# Nanobody substitutions against a DUF2190 family protein

The target is a DUF2190 family protein from Aestuariivirga sp.: MNNFVHEGHFLEVTAPYDVTSGDGLLRGALFGIATSWARQGETVSISTAGVFDLKRETDEHWEVGEPIYWDDAGKRFTREAKGAVMVGVAVSHTRGQDHPWVRGKLIGHAALQESRNDPT

The starting nanobody, numbered sequentially along its chain: EVQLVESGGGLVQPGGSLRLSCTTSTSLFSLDILGWYRQAPGKQRELVASIGRLDNTYYADSMKGRFTISRDNARNTVFLEMNNLTTEDTAVYYCNAEKLLDDGYYDDYWGQGTQVTVSS

Structure prediction before any mutation:
């Protein structure tokens, strides 16, 4: 395959906002976990693949297989699909756990969803 | 079965420091989340600090800047460094380990606890 460049597990991107290591970083449909500190406009490496302990609000719960969303306005992982983009899938159950993590496998991008101004 | 043995508790003056240790009967690499909890008389057990498989850490708000969780994988030991202690830190401190099972639930393992008393 003469058009192969690299695996794409780590990508260098222009930070769209200030980040530190472990922060979610969304740029269009590209999502990853920042590997270092960077100011907005600087280059930062993001990890786009793998299994991570993702910070959650302790009152938000997942079961294995449920989607994990990134709320870019709030810069947080969430169960709430509205106003957010799917970035991963839970591989742990969180009920009965005191720690603020859900183990999630990144899907390698942000899965854009249809605009949901529907009053359903 | 994972066995956990805490040590390092004792009496300390306010403003003092103490280091707790917890030795596990299995490799720390086989465990997913390690943590310290505490329980003061008449209160519910509360999470103090956690450390994940990739050294991601969490601290309860009241412990931030004062407590540090760490581990020594070669010695199967988890530490809690406690600084600037106050009488409100008086409690039994428990080591906790969590292992993620194939079904996505965690097994929890607990030590018997070590008493920390902060008194002038």
């Amino acid at each position: 395959m003469n058009n192969f460049v690299h695996e794409g597990h780590f990508l260098e991107v222009t930070a769209p906002y200030d980040v530190t290591s472990g922060d979610g970083l969304l740029r269009g449909a590209l999502f990853g976990i920042a590997t270092s500190w960077a100011r907005q406009g600087e280059t930062v490496s993001i990890s786009t693949a793998g299994v991570f302990d993702l910070k959650r609000e302790t009152d938000e719960h997942w079961e294995v297989g449920e989607p994990i969303y990134w709320d870019d306005a709030g810069k947080r992982f969430t169960r709430e699909a509205k106003g957010a983009v799917m970035v991963g899938v839970a591989v742990s159950h969180t009920r009965g756990q005191d720690h603020p993590w859900v183990r999630g496998k990144l899907i390698g991008h942000a899965a854009l969803q249809e605009s949901r101004n529907d009053p359903t | 079965e994972v066995q956990l043995v805490e040590s390092g508790g004792g009496l300390v003056q306010p403003g003092g420091s103490l280091r707790l240790s917890c030795t596990t009967s299995t490799s720390l690499f086989s465990l997913d989340i390690l943590g310290w909890y505490r329980q003061a008389p008449g209160k519910q057990r509360e999470l103090v600090a956690s450390i994940g498989r990739l050294d991601n850490t969490y601290y309860a708000d009241s412990m931030k800047g004062r407590f540090t969780i760490s581990r020594d994988n070669a010695r199967n030991t988890v530490f809690l460094e406690m600084n600037n202690l106050t009488t409100e830190d008086t409690a039994v401190y428990y080591c906790n380990a969590e292992k993620l099972l194939d079904d996505g639930y965690y097994d929890d393992y607990w030590g018997q606890g070590t008493q920390v008393t902060v008194s002038s």

All structures and binding effects here are computed predictions, not experimental measurements.

## 1. G52L

Does G52L weaken or strengthen binding to the target?

Prediction: It strengthens binding. The binder's Gly52, in CDR2, only grazes the target's strand residues Asp53 and Trp101, while leucine packs against both, probably filling empty space. The binder's Ser50 also gains a hydrogen bond to Trp101, and its Tyr58 and Leu100 reach the target's Lys55 and Arg103, respectively. G52L is carried forward.

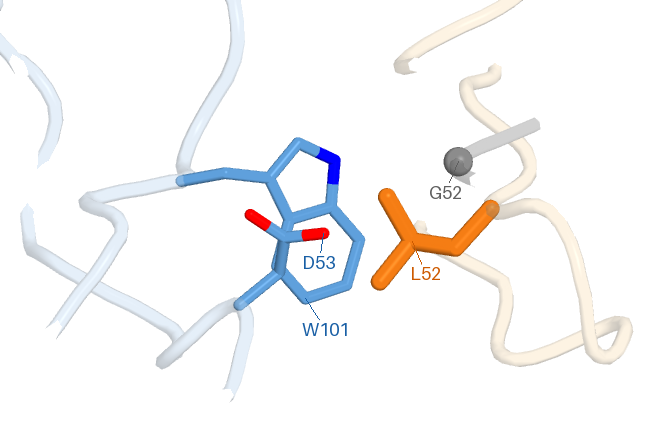
G52L beside the target's Asp53 and Trp101, with the old residue gray, the new one orange and target residues blue. Throughout, dashed lines are the polar contacts of just the one model drawn; the text follows the consensus of the predictions, so the two can differ.

## 2. L52F

Suppose someone swaps in L52F. Is that an upgrade for binding?

Prediction: No, a downgrade. Phenylalanine still lies against the target's Asp53 and Trp101, but its larger ring seems to displace neighbours. Despite some new contacts, the binder's Ile33, Tyr37 and Tyr58 lose their packing with the target's His99, Asp98 and Pro100, respectively. Leu52 stays.

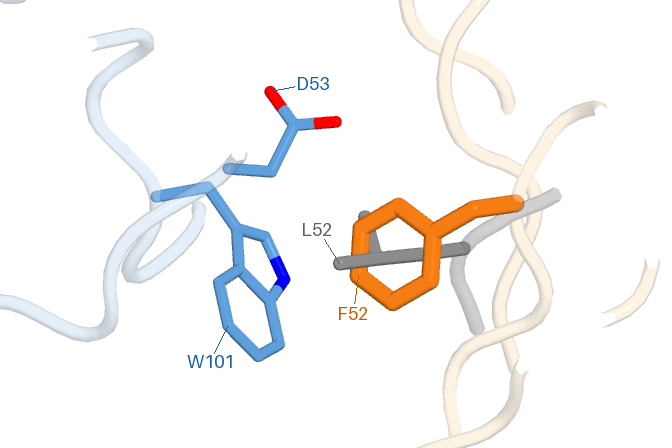
L52F beside the target's Asp53 and Trp101.

## 3. Y58S and Y106L

What is the net effect on binding when the best design so far takes Y58S and Y106L?

Prediction: A large net loss, with no reliable binding pose. The binder's Tyr58 in CDR2 had covered the target's Lys55, Pro100 and Trp101, and its Tyr106 in CDR3 the target's Ser92, Gln97 and His99. Losing two broad rings plausibly removes too much surface, though their separate effects are unknown. Both tyrosines stay.

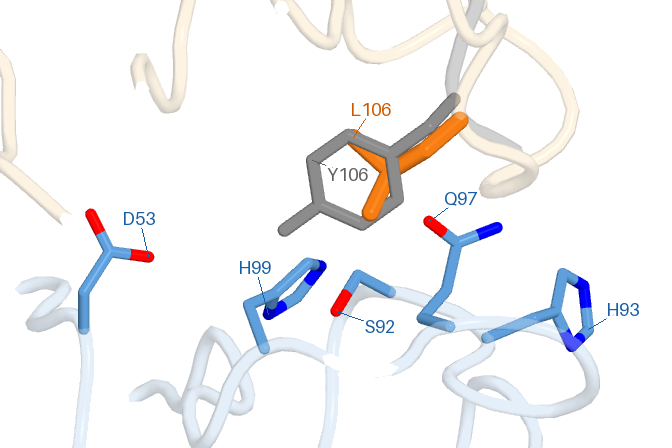
Y106L with the target's Asp53, Ser92, His93, Gln97 and His99.

## 4. L100T

What is the binding consequence of L100T?

Prediction: Reduced binding. Leu100 in the binder's CDR3 rests against the target's Ser92 and Arg103, which the shorter threonine hardly reaches. The binder's Tyr106 also loses packing with the target's Ser92 and His99, and new contacts elsewhere apparently cannot compensate. Leu100 is retained.

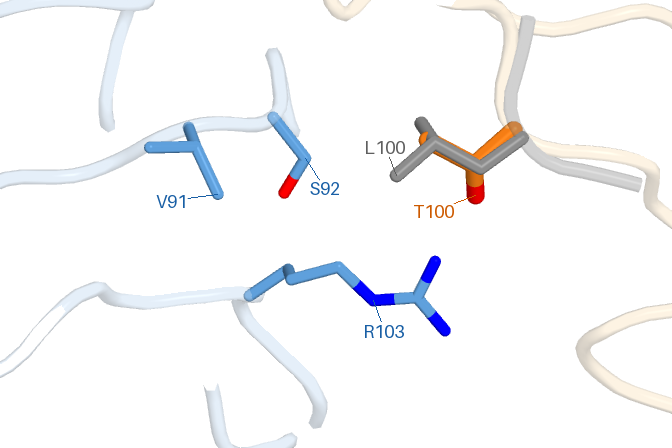
L100T near the target's Val91, Ser92 and Arg103.

## 5. I33S and Y105T

Is the design with I33S and Y105T a stronger or weaker binder than the best design so far?

Prediction: A far weaker one, which cannot be placed confidently on the target. The binder's Ile33 in CDR1 had packed against the target's His99 and Trp101, and its Tyr105 in CDR3 against the target's His93. Small polar side chains probably cover these rings poorly, but either substitution could be responsible. Neither is kept.

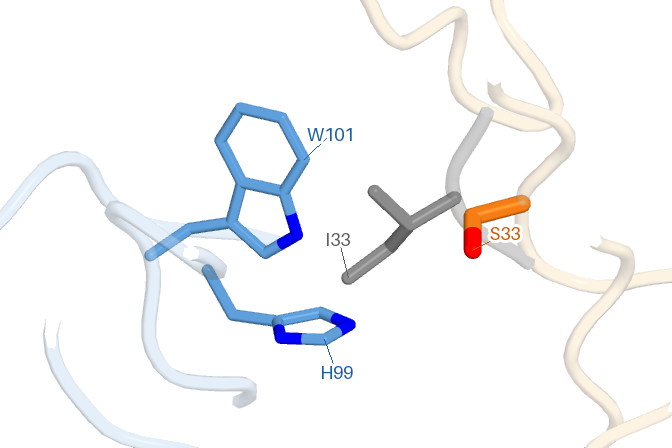
I33S beside the target's His99 and Trp101.

## 6. D32N

Does D32N weaken or strengthen binding?

Prediction: It weakens binding greatly. Asp32 in the binder's CDR1 forms a salt bridge with the target's Arg103, whereas asparagine only brushes it. The two side chains are nearly the same size, so the missing negative charge is the likely cause. Asp32 stays.

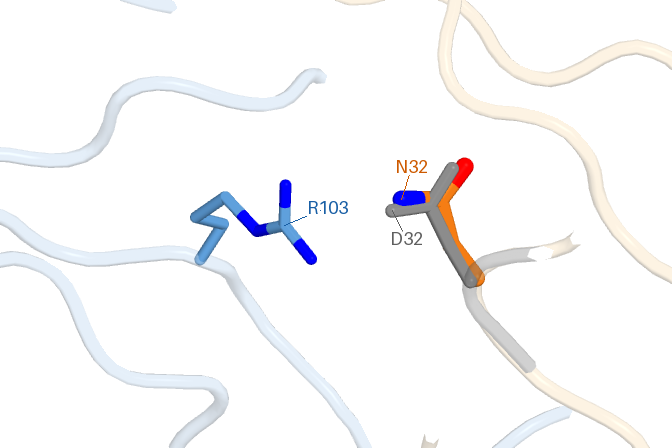
D32N beside the target's Arg103.

## 7. E98Y

Would swapping in E98Y be an upgrade for binding?

Prediction: Yes, an upgrade. Glu98 in the binder's CDR3 touches and hydrogen-bonds to the target's His99. Tyrosine gives up that bond but packs against both Gln97 and His99 on this target loop, suggesting that a neutral ring suits it better. The binder's Ser50 also reaches the target's Pro100, although its Asp108 loses a hydrogen bond to Gln97. E98Y is carried forward.

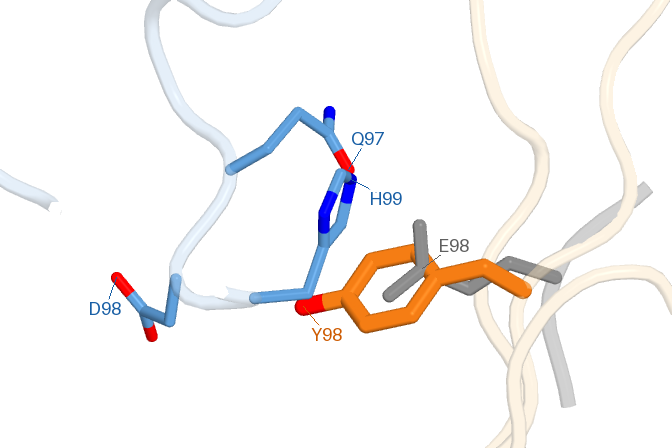
E98Y with the target's Gln97, Asp98 and His99.

## 8. K99I and D108E

What is the net effect of K99I together with D108E?

Prediction: A net gain in binding. In the binder's CDR3, position 99 has no lasting target contact either way, and the longer Glu108 only just reaches the target's Gln97. The binder's Tyr106 gains a hydrogen bond to the target's Ser92, while its Tyr98 stops packing against Gln97. These small shifts do not clearly explain the gain, and neither substitution can be credited alone. Both are carried forward.

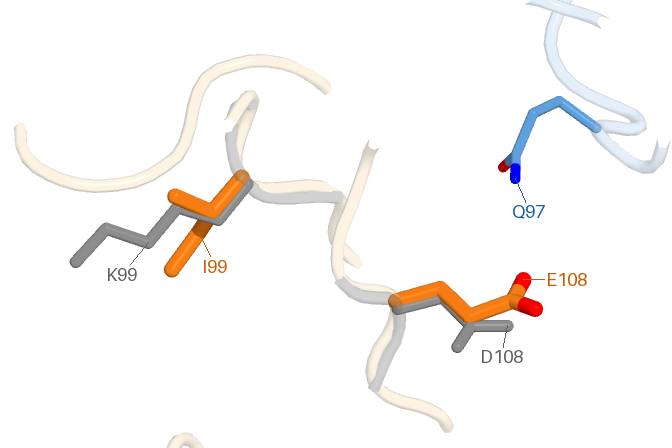
D108E and K99I, with the target's Gln97.

## 9. D107E

How would you summarise the binding consequence of D107E?

Prediction: Essentially unaltered binding. Neither acid at this CDR3 position holds a contact with the target, and the charge is conserved. The binder's Tyr106 adds packing against the target's His93 without evident benefit. Asp107 remains.

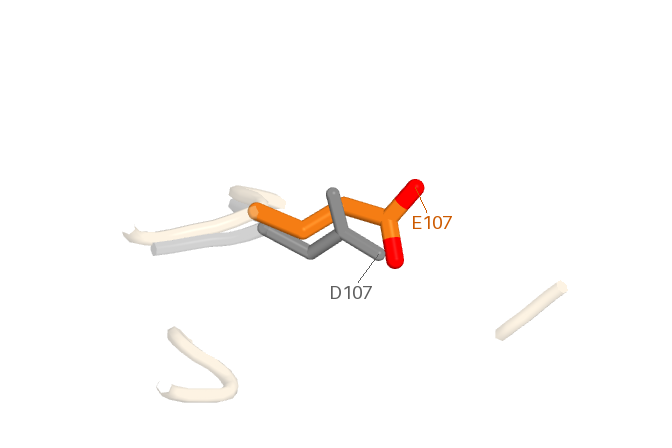
D107E, with no target residue close enough to draw.

## 10. T57Y and D103L

Which better describes the design with T57Y and D103L: a stronger binder than the best design so far, or a weaker one?

Prediction: A much weaker one, lacking a dependable pose. The binder's Thr57 in CDR2 had only skimmed the target's Lys55 and Trp101, and its Asp103 in CDR3 the target's Val64 and His93. Such light contacts do not explain the loss, though added bulk or altered loop shape might. Both substitutions are dropped.

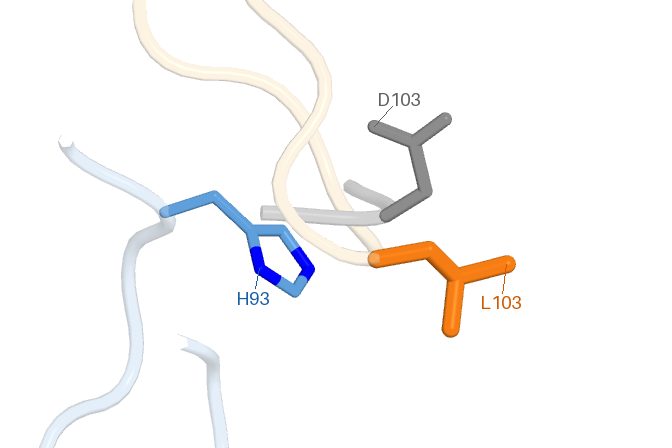
D103L, laid onto the earlier design's pose, near the target's His93.

## 11. L101R

Does L101R weaken or strengthen binding to the target?

Prediction: Neither; binding is about steady. Position 101 in the binder's CDR3 makes no persistent target contact as leucine or arginine, which probably explains why a new charge matters so little. Leu101 remains.

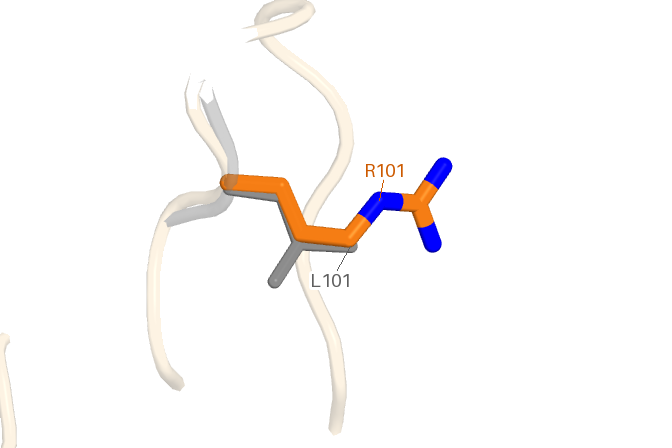
L101R, with no target residue close enough to draw.

## 12. L52A and Y98E

Suppose someone swaps in L52A and Y98E. Is that an upgrade?

Prediction: No, a large downgrade in binding. The binder's Ala52 still meets the target's Asp53 and Trp101, but offers less surface than leucine. Its Glu98 trades ring packing for a hydrogen bond to the target's His99, reversing an earlier favorable substitution. The binder's Asn56 gains contacts, but its Ser50 leaves the target's Pro100 and its Tyr106 loses the bond to Ser92. Both substitutions may contribute, and neither is kept.

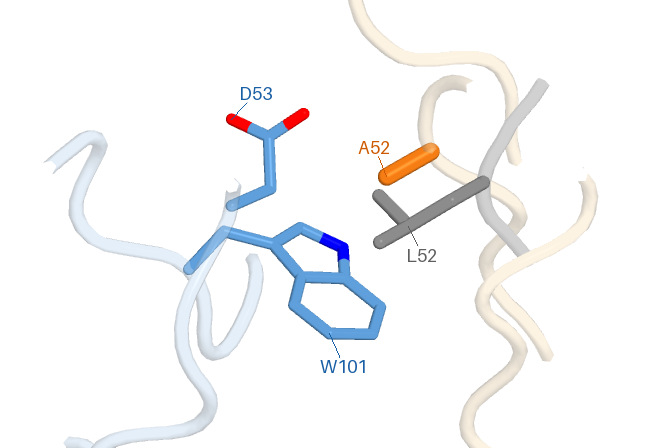
L52A beside the target's Asp53 and Trp101.

## 13. Y98R

What is the net effect on binding of adding Y98R to the best design so far?

Prediction: A net loss. Arginine keeps tyrosine's packing against the target's His99 and adds a hydrogen bond to Gln97 and a salt bridge with Asp98. However, the binder's Glu108 now sits near that like-charged Asp98, and its Tyr37 switches its hydrogen bond from the target's His99 backbone to Asp98. The binder's Tyr106 also loses its bond to the target's Ser92. These costs may outweigh the new polar contacts. Tyr98 stays.

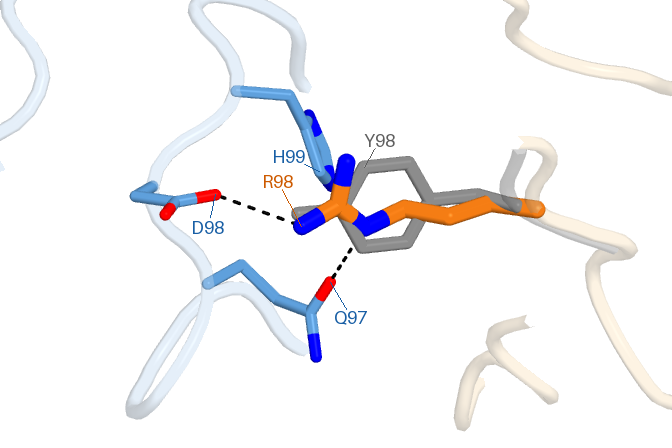
Y98R with the target's Gln97, Asp98 and His99.

## 14. D102E

What is the binding consequence of D102E?

Prediction: Binding is practically unaltered. This CDR3 position of the binder has no stable target contact with either acid, so the extra methylene presumably has little to affect. Asp102 remains.

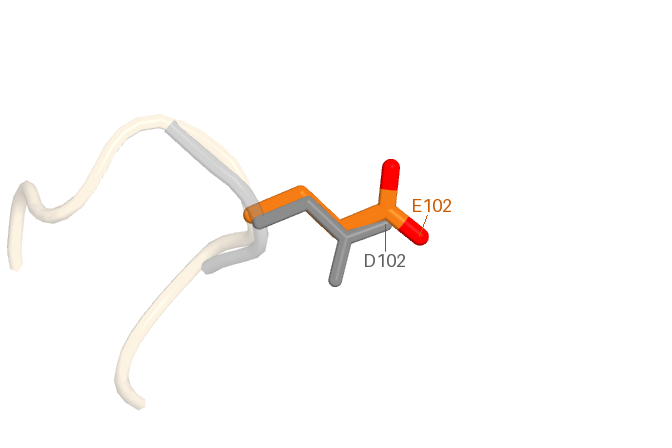
D102E, with no target residue close enough to draw.

## 15. L52N

Is the L52N design a stronger or weaker binder than the best design so far?

Prediction: A far weaker one. Asparagine touches and hydrogen-bonds to the target's Asp53 but gives up leucine's packing against Trp101. The binder's Asn56 picks up contact with that ring, while its Tyr106 loses the bond to the target's Ser92. A polar amide seems a poor replacement for hydrophobic cover here. Leu52 stays.

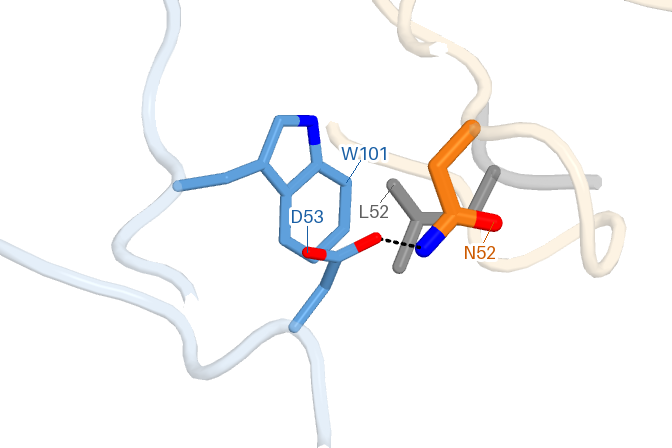
L52N beside the target's Asp53 and Trp101.

## 16. S50K and Y58T

Do S50K and Y58T together weaken or strengthen binding?

Prediction: They weaken it sharply, and no trustworthy pose emerges. The binder's Ser50 and Tyr58 in CDR2 had both packed against the target's Pro100 and Trp101, with Ser50 also hydrogen-bonding to Trp101. Lysine may crowd this spot and threonine may leave it uncovered, but the effects cannot be separated. Neither is kept.

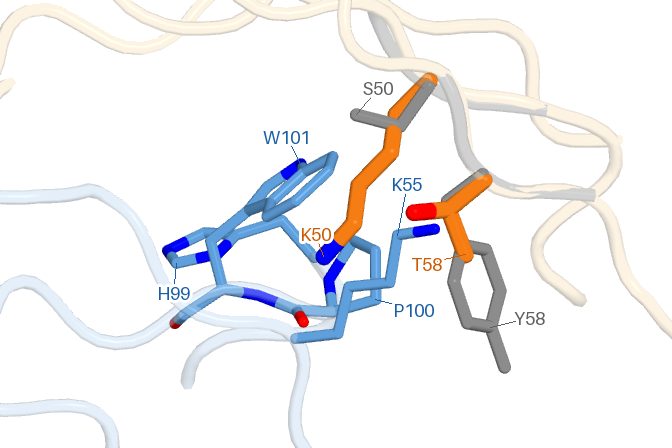
Y58T and S50K, laid onto the earlier design's pose, with the target's Lys55, His99, Pro100 and Trp101.

## 17. Y58K and G104P

Would swapping in Y58K and G104P be an upgrade for binding?

Prediction: No, a steep downgrade, with the binder's placement uncertain. Lysine removes the binder's ring from the target's Pro100 and Trp101 and may repel the target's Lys55. In CDR3, the binder's Gly104 had made a backbone-to-backbone hydrogen bond with the target's His93; proline restricts the backbone and lacks an amide hydrogen. Either could explain the loss, and both are dropped.

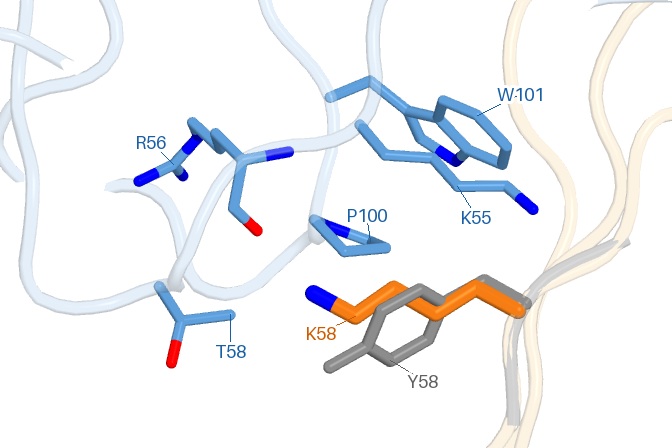
Y58K, laid onto the earlier design's pose, with the target's Lys55, Arg56, Thr58, Pro100 and Trp101.

## 18. D103S

What is the net effect on binding when the best design so far takes D103S?

Prediction: No appreciable net effect. Like aspartate, serine at this binder position only grazes the target's Val64 and His93. The charge therefore seems dispensable, although this does not show which substitution caused the loss in design 10. Asp103 remains.

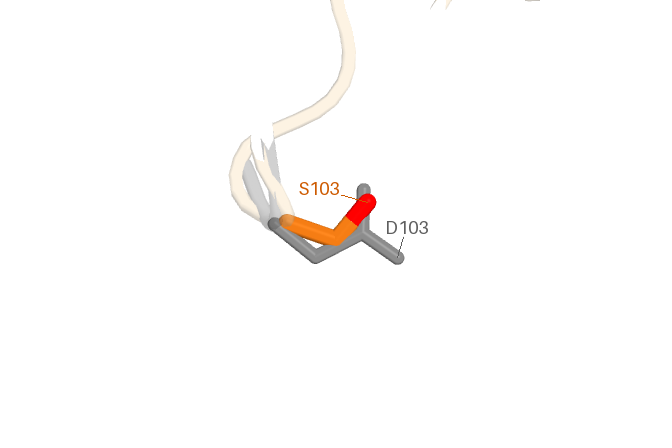
D103S, with no target residue close enough to draw.

## The overall best design

Design 8 carries G52L, E98Y, K99I and D108E. It has a confidently modelled interface and is predicted to bind far better than the starting nanobody.

Its sequence: EVQLVESGGGLVQPGGSLRLSCTTSTSLFSLDILGWYRQAPGKQRELVASILRLDNTYYADSMKGRFTISRDNARNTVFLEMNNLTTEDTAVYYCNAYILLDDGYYDEYWGQGTQVTVSS

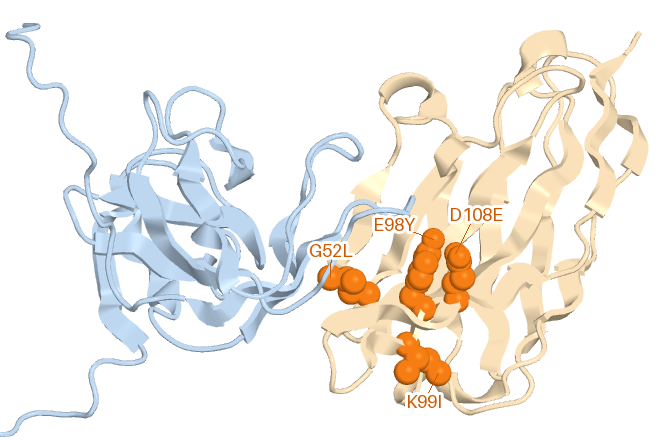
The whole final complex, with the target pale blue, the binder pale orange and side chains that differ from the start as orange spheres.

## What this target wants from a binder

The predictions favor close packing around the target's His99, Pro100 and Trp101. At binder position 52, a medium-sized hydrophobic leucine does better than glycine, phenylalanine or asparagine. At position 98, aromatic tyrosine does better than glutamate or arginine. The binder's Ile33, Ser50 and Tyr58 complete this patch, supported by framework residues Tyr37 and Leu47.

At the target's Arg103, the predictions favor a negative charge from binder position 32 and leucine's reach from position 100. Along the target's Ser92 and His93, the binder supplies the Gly104 backbone and the rings of Tyr105 and Tyr106. These three, like Ile33, Ser50 and Tyr58, are changed only in paired substitutions, so their individual importance is uncertain.

Binder positions 101, 102, 103 and 107 tolerate the single substitutions tried, without predicted gain. The predictions argue against neutralising the binder's Asp32, shortening its Leu100, or trading nonpolar packing for polar contacts at positions 52 and 98, even when a new hydrogen bond or salt bridge forms.